# Designing a nanobody against a LysR substrate-binding domain protein

The target is a LysR substrate-binding domain-containing protein from Hyphomicrobiales: MDDFSTNYPTIDVRLDVSDRVIDLAQGEADVGIRCGLGSWKGVKSTFLMSEEIIAVCHNRLLPVDREVTAGWIVEQTLIHDGTPHPGGDFPTWAEWLGRSGANQVPSERGLKINSTAAVIQAAVAARGVALVRRALVAQELDSGRLVHLLPDVRWPVKWAYYIVAAPKALRRYEIAAFHDWLASRPKSG

The starting nanobody, numbered sequentially rather than by an antibody scheme, is: QVQLVETGGGLVQAGGSLRLSCATSGFTFLIIIRGWYRQAPGKERELVASIRVEGDTEYADSVKGRFTISRDNAKNTISLEMNSLKPDDTAVYYCNIMMVGAPGYSNWGQGTQVTVSS

In silico complex, binder last:
């Protein structure tokens, strides 16, 4: 948003970022960012960026006397995201640990949270280790507050982030300009 | 490659002081944790002191109040001020770091010997 405001100072845009279906025709937002497979009825969708699921924790939890391994992770409080995930690609801890090569069964202990935002806040509060969408914690990773654990364990997902807008909204110059600016942003990295 | 070079060890009488220094180079990412460790003959390596990216420090109980970890970002050094040394502090001392995106701590250096005589 900062770069857009600098380049187009006279334009105000209502942006909605949600996993839920929102009716843009009702004027709730001019442009939306949606997570999914890229097909929603009644809107134009433009690929924005991919997603992967990563394991993170607050740096305060990191061991100072041993390596971070899958074995270390299973000894920690695990934060379980109970949020419905429409794509079905979000792993349980058991599934993610299986890809890491670990044979350990996850502890019954842990935090079961049914809000993705609350899962992230629990990780930021050093409450445990969480599986999160990488895009949602980019700032915390950049600052080192959260650390990406076992980065060689990859969990890319088929769903991605898309810019969505009703075709009618894109006929307005200011909306089209914002959409094109957002779509032209460098992808991660 | 990350390189860690420990210096400042030596022979000192009980009650004395030493200052260890660790030169770090070759890192390309944010350092999350910096630490000093020691290993006495026949024992496992143990944490002595650590400092995290946000400034929080941690000390082994055996050295609290006597040792101080610090860092100097301009010189890329990690220091351990050791006061009121005891014979039980005799060990090889090592530094190490953990960076964002690394699989763990970097490789260990050769360390620096600290010997405290009575």
């Amino acid at each position: 948003m900062d770069d857009f405001s600098t380049n187009y100072p006279t334009i105000d845009v209502r942006l909605d970022v949600s996993d839920r279906v929102i009716d843009l025709a009702q004027g709730e937002a001019d442009v939306g960012i949606r997570c999914g497979l890229g097909s929603w009825k009644g809107v134009k969708s433009t690929f924005l960026m991919s997603e992967e699921i990563i394991a993170v924790c607050h740096n305060r939890l990191l061991p100072v006397d041993r390596e971070v391994t899958a074995g270390w992770i299973v000894e920690q409080t695990l934060i379980h995201d109970g949020t419905p995930h429409p794509g079905g690609d979000f792993p349980t801890w058991a599934e993610w640990l299986g890809r890491s090569g670990a044979n350990q069964v996850p502890s019954e202990r842990g935090l079961k949270i049914n809000s993705t935002a609350a899962v992230i806040q629990a990780a930021v509060a050093a409450r445990g280790v969480a599986l999160v969408r990488r895009a949602l914690v980019a700032q915390e990773l950049d600052s080192g507050r959260l650390v990406h654990l076992l980065p060689d364990v990859r969990w890319p997902v088929k769903w991605a982030y898309y810019i969505v807008a009703a075709p009618k909204a894109l006929r307005r110059y200011e909306i089209a300009a914002f959409h094109d600016w957002l779509a032209s942003r460098p992808k991660s990295g | 490659q990350v390189q860690l070079v420990e210096t400042g060890g030596g022979l000192v009488q009980a009650g004395g002081s030493l200052r260890l220094s660790c030169a770090t180079s070759g890192f390309t990412f944010l350092i999350i944790i910096r630490g000093w460790y020691r290993q006495a003959p026949g024992k496992e390596r143990e944490l002595v002191a650590s400092i995290r990216v946000e400034g929080d420090t941690e000390y082994a109980d055996s050295v609290k109040g006597r040792f101080t970890i610090s860092r100097d970002n301009a010189k890329n050094t990690i220091s351990l001020e050791m006061n009121s040394l005891k014979p039980d502090d005799t060990a090889v001392y090592y530094c190490n770091i953990m960076m964002v995106g690394a699989p763990g701590y970097s490789n260990w250096g050769q360390g620096t010997q600290v010997t405290v005589s009575s």

Every structure and binding outcome here comes from computation, not from experiment.

## The three CDR loops

The starting nanobody, the current lead by default, has no reliable pose and so no contacts to assign. Are I32L and I33W in CDR1, with Y105G in CDR3, a help, a hindrance or neither? A hindrance, the prediction says. This design also lacks a reliable pose, leaving the cause unknown.

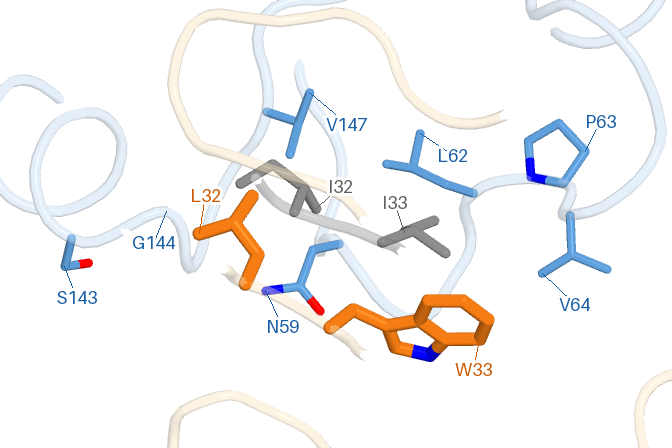
I32L and I33W near target L62, V64 and G144, with old side chains gray, new ones orange and target residues blue. These views use one predicted model apiece and draw its polar contacts as dashes; the text goes by what most predictions agree on, which may be fewer bonds.

How would you classify E54D and E58N in CDR2, with M98L in CDR3? They are predicted to reduce affinity. One acid is shortened and another neutralised, but there is no dependable interface in which to interpret that.

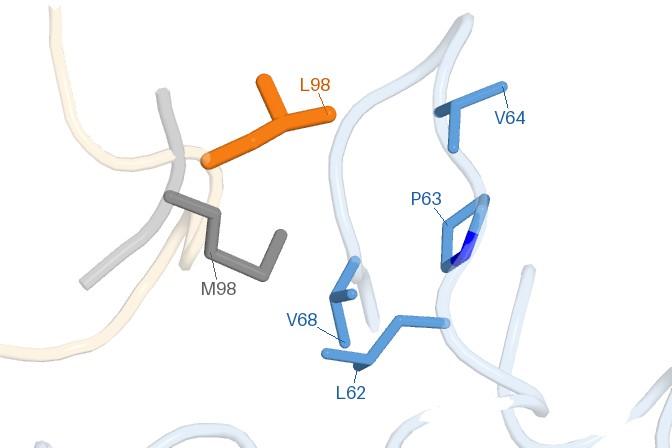
M98L beside target L62, P63, V64 and V68.

How does binding shift, if at all, with S50N in CDR2 and P103G and Y105Q in CDR3? Predicted binding shifts downward. Glycine may loosen a loop that proline restrained, though the pose remains too uncertain to tell.

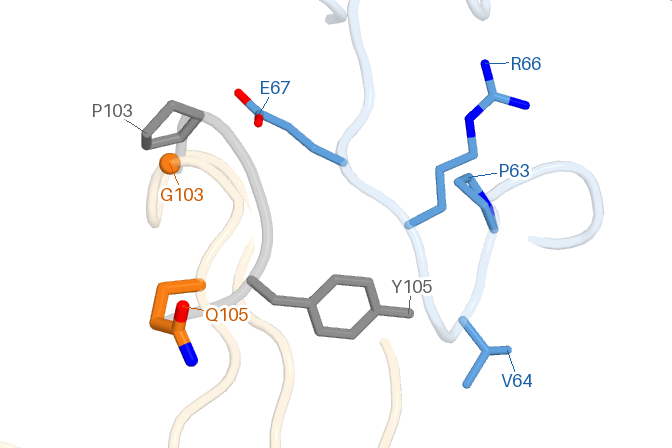
Y105Q and P103G near target P63, V64 and E67.

What is your verdict on I33V, E54W and D56T, which trim CDR1 and remove two acids from CDR2? A hindrance to modelled binding, again without trustworthy contacts to explain it. The starting nanobody remains the current lead.

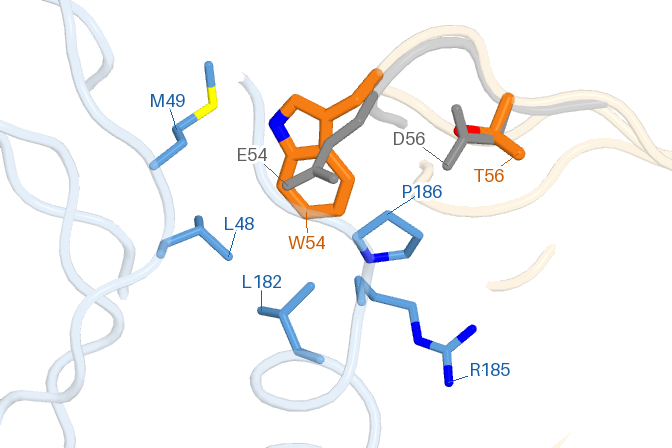
E54W and D56T near target L48, M49 and R185, with the old binder overlaid on the new pose.

Do L30P in CDR1, with V100N and G104R in CDR3, enhance affinity, reduce it or leave it alone? They greatly enhance predicted affinity, and this design becomes the current lead. A pose emerges, with binder P30 against target D142. Binder N100 hydrogen-bonds to the backbone of target L141, L146 and H148 and rests on V147, while binder R104 also bonds to that H148 backbone. Asparagine's amide can satisfy exposed backbone groups as valine cannot, a plausible contribution, although the mutations are not tested separately.

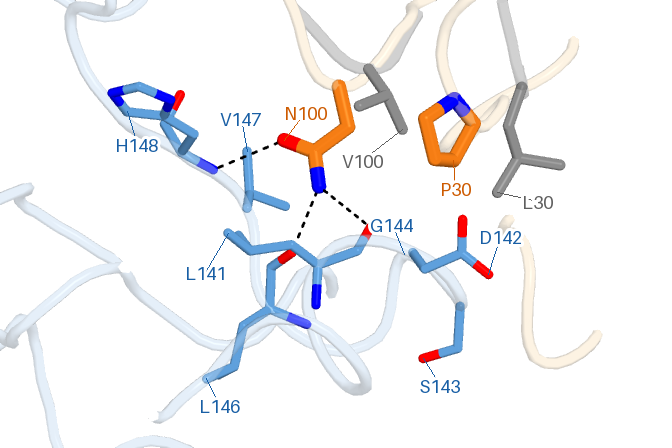
V100N and L30P beside target L141, D142, L146 and H148.

## CDR2 and the surface around target N59 and G144

Binder P30 touches target D142, binder V53 touches target G144, and binder E54 has a hydrogen bond to target H58 and a salt bridge to R145. Which way does binding move with P30W, V53S and E54T? Sharply downward in the prediction, and the pose becomes uncertain. Added bulk, lost packing or the missing charge could each be responsible.

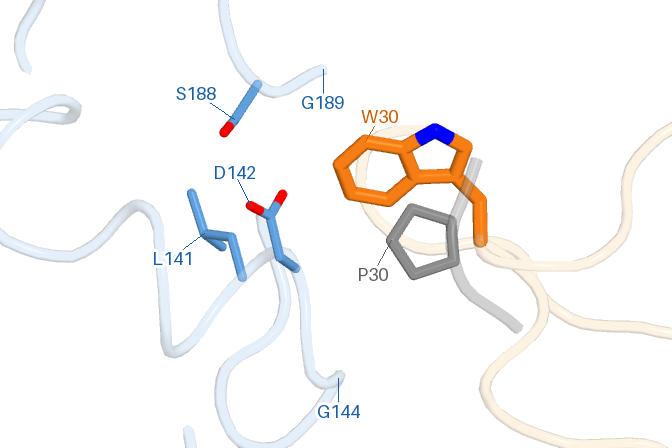
P30W near target L141, D142 and G144.

Do R52V, V53S and Y105T help or hinder? Binder R52 hydrogen-bonds to the backbone of target N59 and L62 and leans on R60. Binder V53 meets target G144, and binder Y105 bonds to target V64's backbone. The mutations are a major predicted hindrance. In a different pose, binder V52 touches target G144 and binder S53 bonds to the backbone of target D142 and S143, while binder T105 finds no lasting partner. The shorter side chains at 52 and 105 probably cannot reach their former backbone partners.

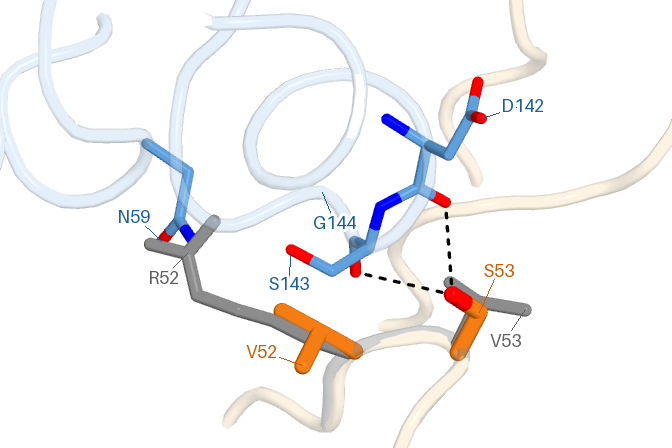
R52V and V53S near target N59, D142, S143 and G144, with the old binder overlaid on the new pose.

Where would you place R52W, E54H and M98K? They replace the arginine that holds target N59 and L62, the acid paired with target R145, and a methionine grazing target L62 and P63. Computed affinity is greatly reduced, with no credible pose. Disrupted polar contacts are a likely cause, as is a new charge beside nonpolar residues.

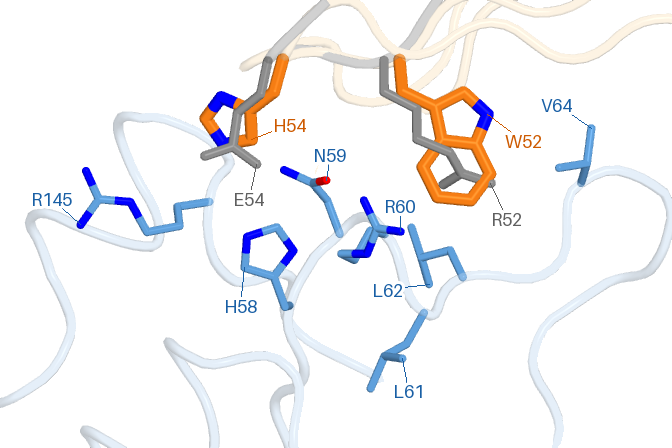
R52W and E54H near target H58, N59, L62 and R145.

Binder V53 sits on target G144, binder G101 brushes target P151, and binder S106 has no stable contact. How does binding respond to V53L, G101V and S106Y? It shifts upward in the prediction, and all three join the current lead. L53 stays on target G144, V101 packs against target H148 and P151, and Y106 remains unengaged. Binder P30 now meets target S143 and G144, although some contacts go, including binder E54's bond to target H58. Extra nonpolar packing may explain the gain.

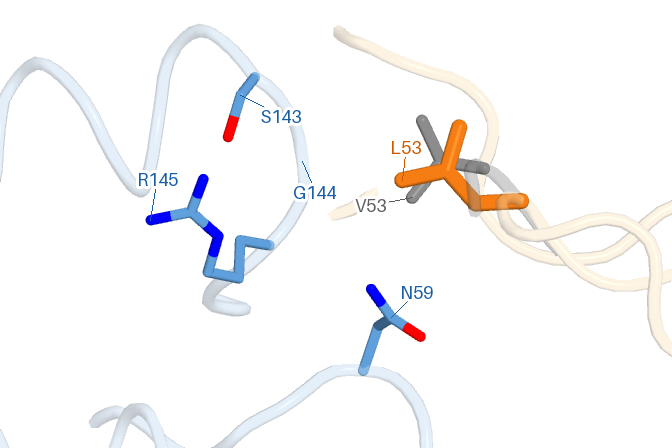
V53L beside target N59, S143, G144 and R145.

## CDR3 and the target strand around H148

Binder I33 contacts target V64, binder D56 forms a salt bridge with target R60, and binder V101 lies against target H148 and P151. Are I33G, D56K and V101D a help or a hindrance? A large predicted hindrance, with no convincing pose. Glycine presumably forfeits packing, lysine may repel the arginine, and aspartate would be costly to bury.

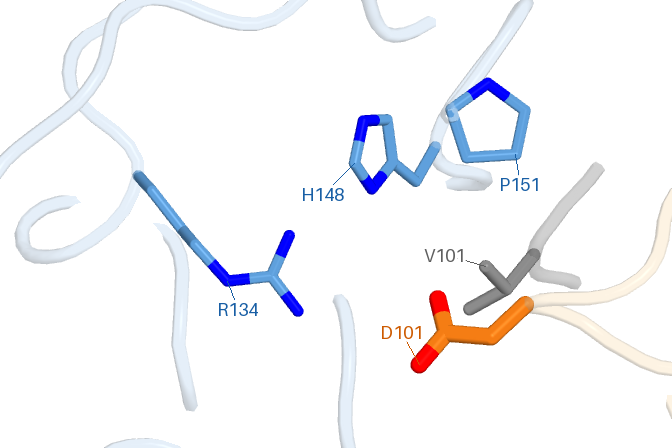
V101D near target R134, H148 and P151.

What do L53P, A102P and Y105N do to affinity? Binder L53 covers target G144, binder A102 pairs backbone to backbone with target H148 and touches P151, and binder Y105 bonds to target V64. Predicted affinity falls steeply, and the pose is unresolved. Proline has no backbone NH and restricts loop shape, so it may disturb the pairing, while asparagine probably lacks tyrosine's reach.

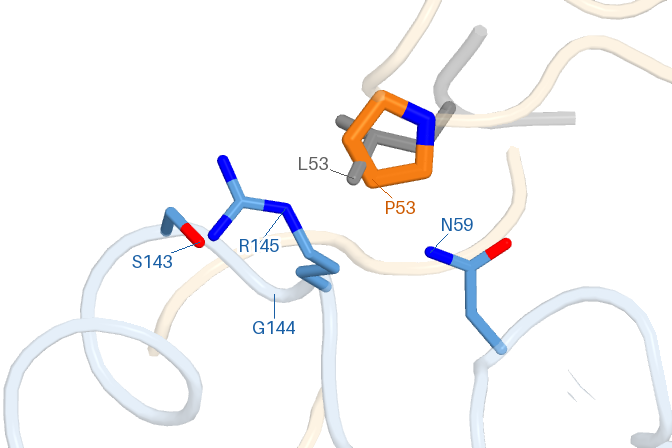
L53P near target N59, S143 and G144.

Binder N100 now bonds to the backbone of target L141 and L146, packs against G144 and V147, and pairs through its own backbone with H148. Binder L53 meets target G144, and binder P103 meets target L62 and V147. Where does binding go with L53F, N100W and P103L? Far downward, as modelled, leaving no dependable pose. Three larger side chains may crowd the site, and tryptophan cannot reproduce the amide's bonding.

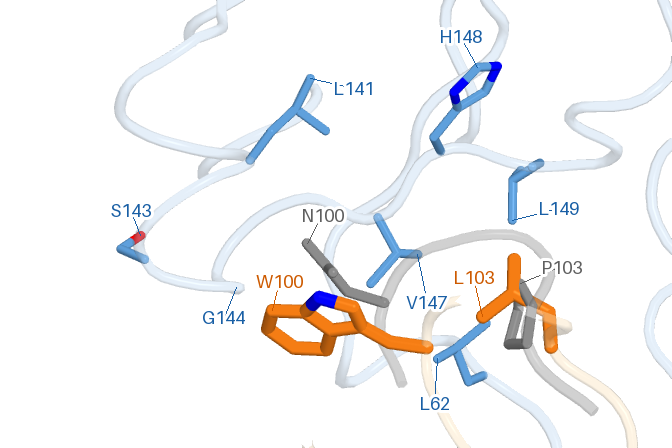
N100W and P103L near target L62, L141, G144 and V147.

Binder I32 touches target N59, L62 and G144, binder E54 bonds to target N59, and binder V101 contacts target H148 and P151. How do you judge I32L, E54D and V101Y? A severe hindrance to predicted binding. L32 trades target N59 for V147, D54 has no steady partner, and Y101 keeps only target H148. Binder N100 and A102 lose their backbone pairing with that histidine, though N100's side chain bonds to it instead. Aspartate may be too short, and tyrosine may displace CDR3.

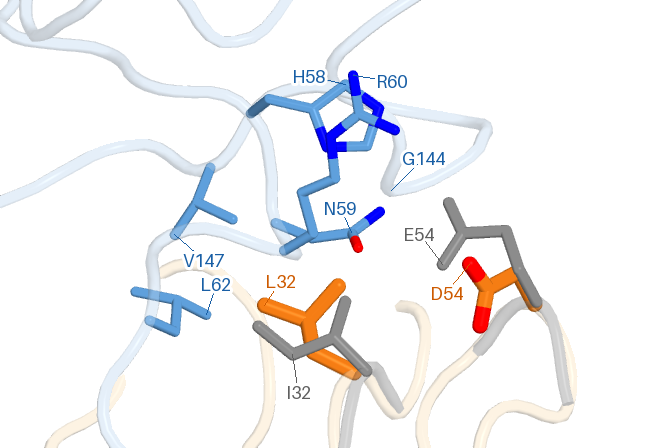
I32L and E54D near target N59, L62, G144 and V147.

How would you classify P30T, I32Y and N100I? All three original residues touch target G144, and the asparagine also bonds to the target's backbone. The design is computed to be strongly affinity-reducing and cannot be placed reliably. Isoleucine's side chain offers no hydrogen bonds, which may matter alongside the added bulk in CDR1.

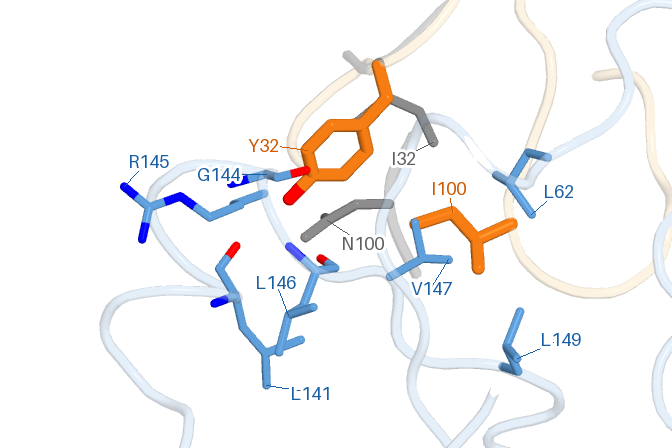
N100I and I32Y near target L62, L141 and L146, with the variant overlaid on the earlier pose.

Binder P30 rests on target S143 and G144, binder N100 links target L141, L146 and H148, and binder V101 covers target H148 and P151. Does binding shift with P30I, N100Y and V101T? It is predicted to drop a long way. I30 keeps target S143, and T101 only skims target L150 and P151. Y100 lies among target L62, V68, V147 and L149, pairing with V68's backbone, while binder A102 loses its contacts. The ring apparently settles elsewhere at the expense of the strand pairing.

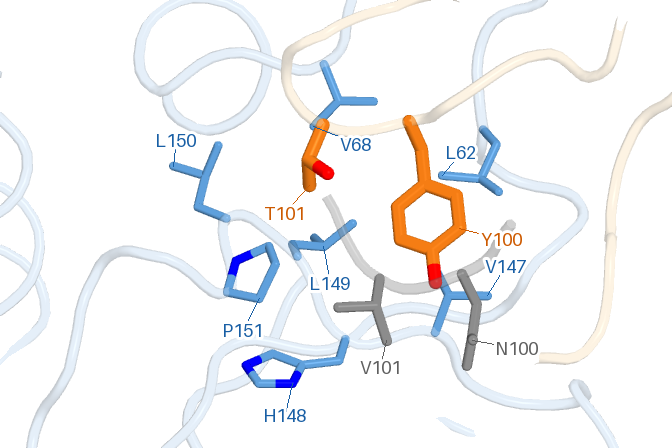
N100Y and V101T near target L62, V68, V147 and P151, with the old binder overlaid on the new pose.

Are the conservative mutations N100T, V101I and R104K a help, a hindrance or neither? Binder N100 and V101 start with those same contacts, and binder R104 now just grazes target E67. They are a large hindrance in the prediction. I101 preserves valine's contacts, and K104 has no stable partner. T100 retains target G144 and the H148 pairing but loses the bonds to L141 and L146, while binder P30 loses its packing. This suggests that backbone pairing alone cannot replace the amide.

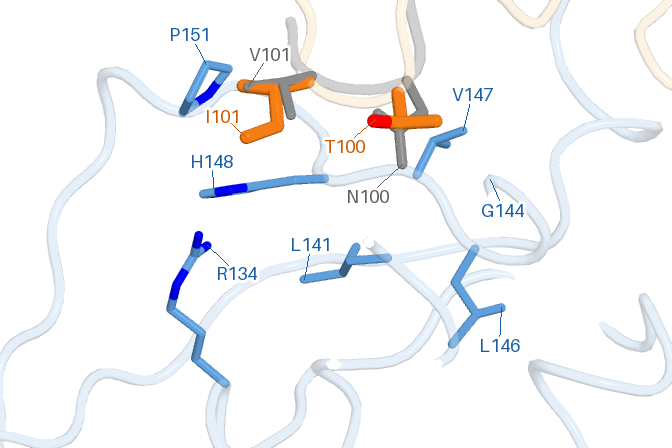
N100T and V101I near target L141, L146, H148 and P151.

## The whole interface

The best design carries L30P, V53L, V100N, G101V, G104R and S106Y: QVQLVETGGGLVQAGGSLRLSCATSGFTFPIIIRGWYRQAPGKERELVASIRLEGDTEYADSVKGRFTISRDNAKNTISLEMNSLKPDDTAVYYCNIMMNVAPRYYNWGQGTQVTVSS

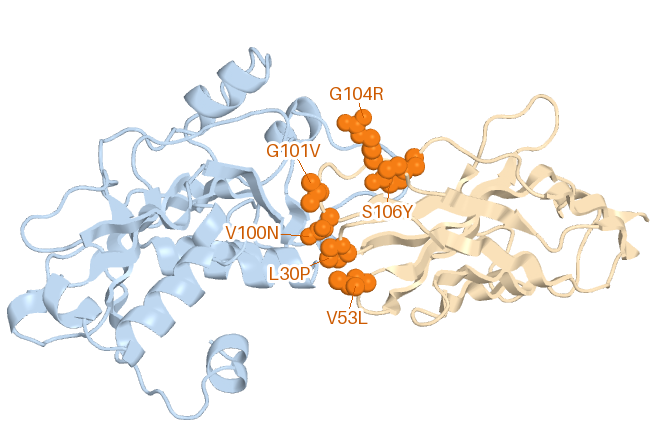
The final complex, with the target pale blue, the binder pale orange and side chains changed from the start as orange spheres.

Its predicted binding is far better than the starting nanobody's, though confidence in the interface is moderate. Because mutations always come in groups, preferences at single positions are inferences.

The predictions favor a CDR3 that pairs with target H148 through the backbone of binder N100 and A102, with asparagine's amide reaching target L141 and L146. Compact nonpolar residues, binder V101 and P103, pack alongside, and binder Y105 reaches target V64's backbone. Binder R104 and Y106 show little direct involvement.

Around target G144, they favor the binder's aliphatic P30, I32 and L53, with binder I33 on target V64. Near target N59 and R60, they favor long polar side chains at binder R52 and E54 and an acid at binder D56. They argue against replacing N100, shortening the hydrogen-bonding side chains, reversing the charge at 56, or putting aromatic bulk or charge into the compact packing positions.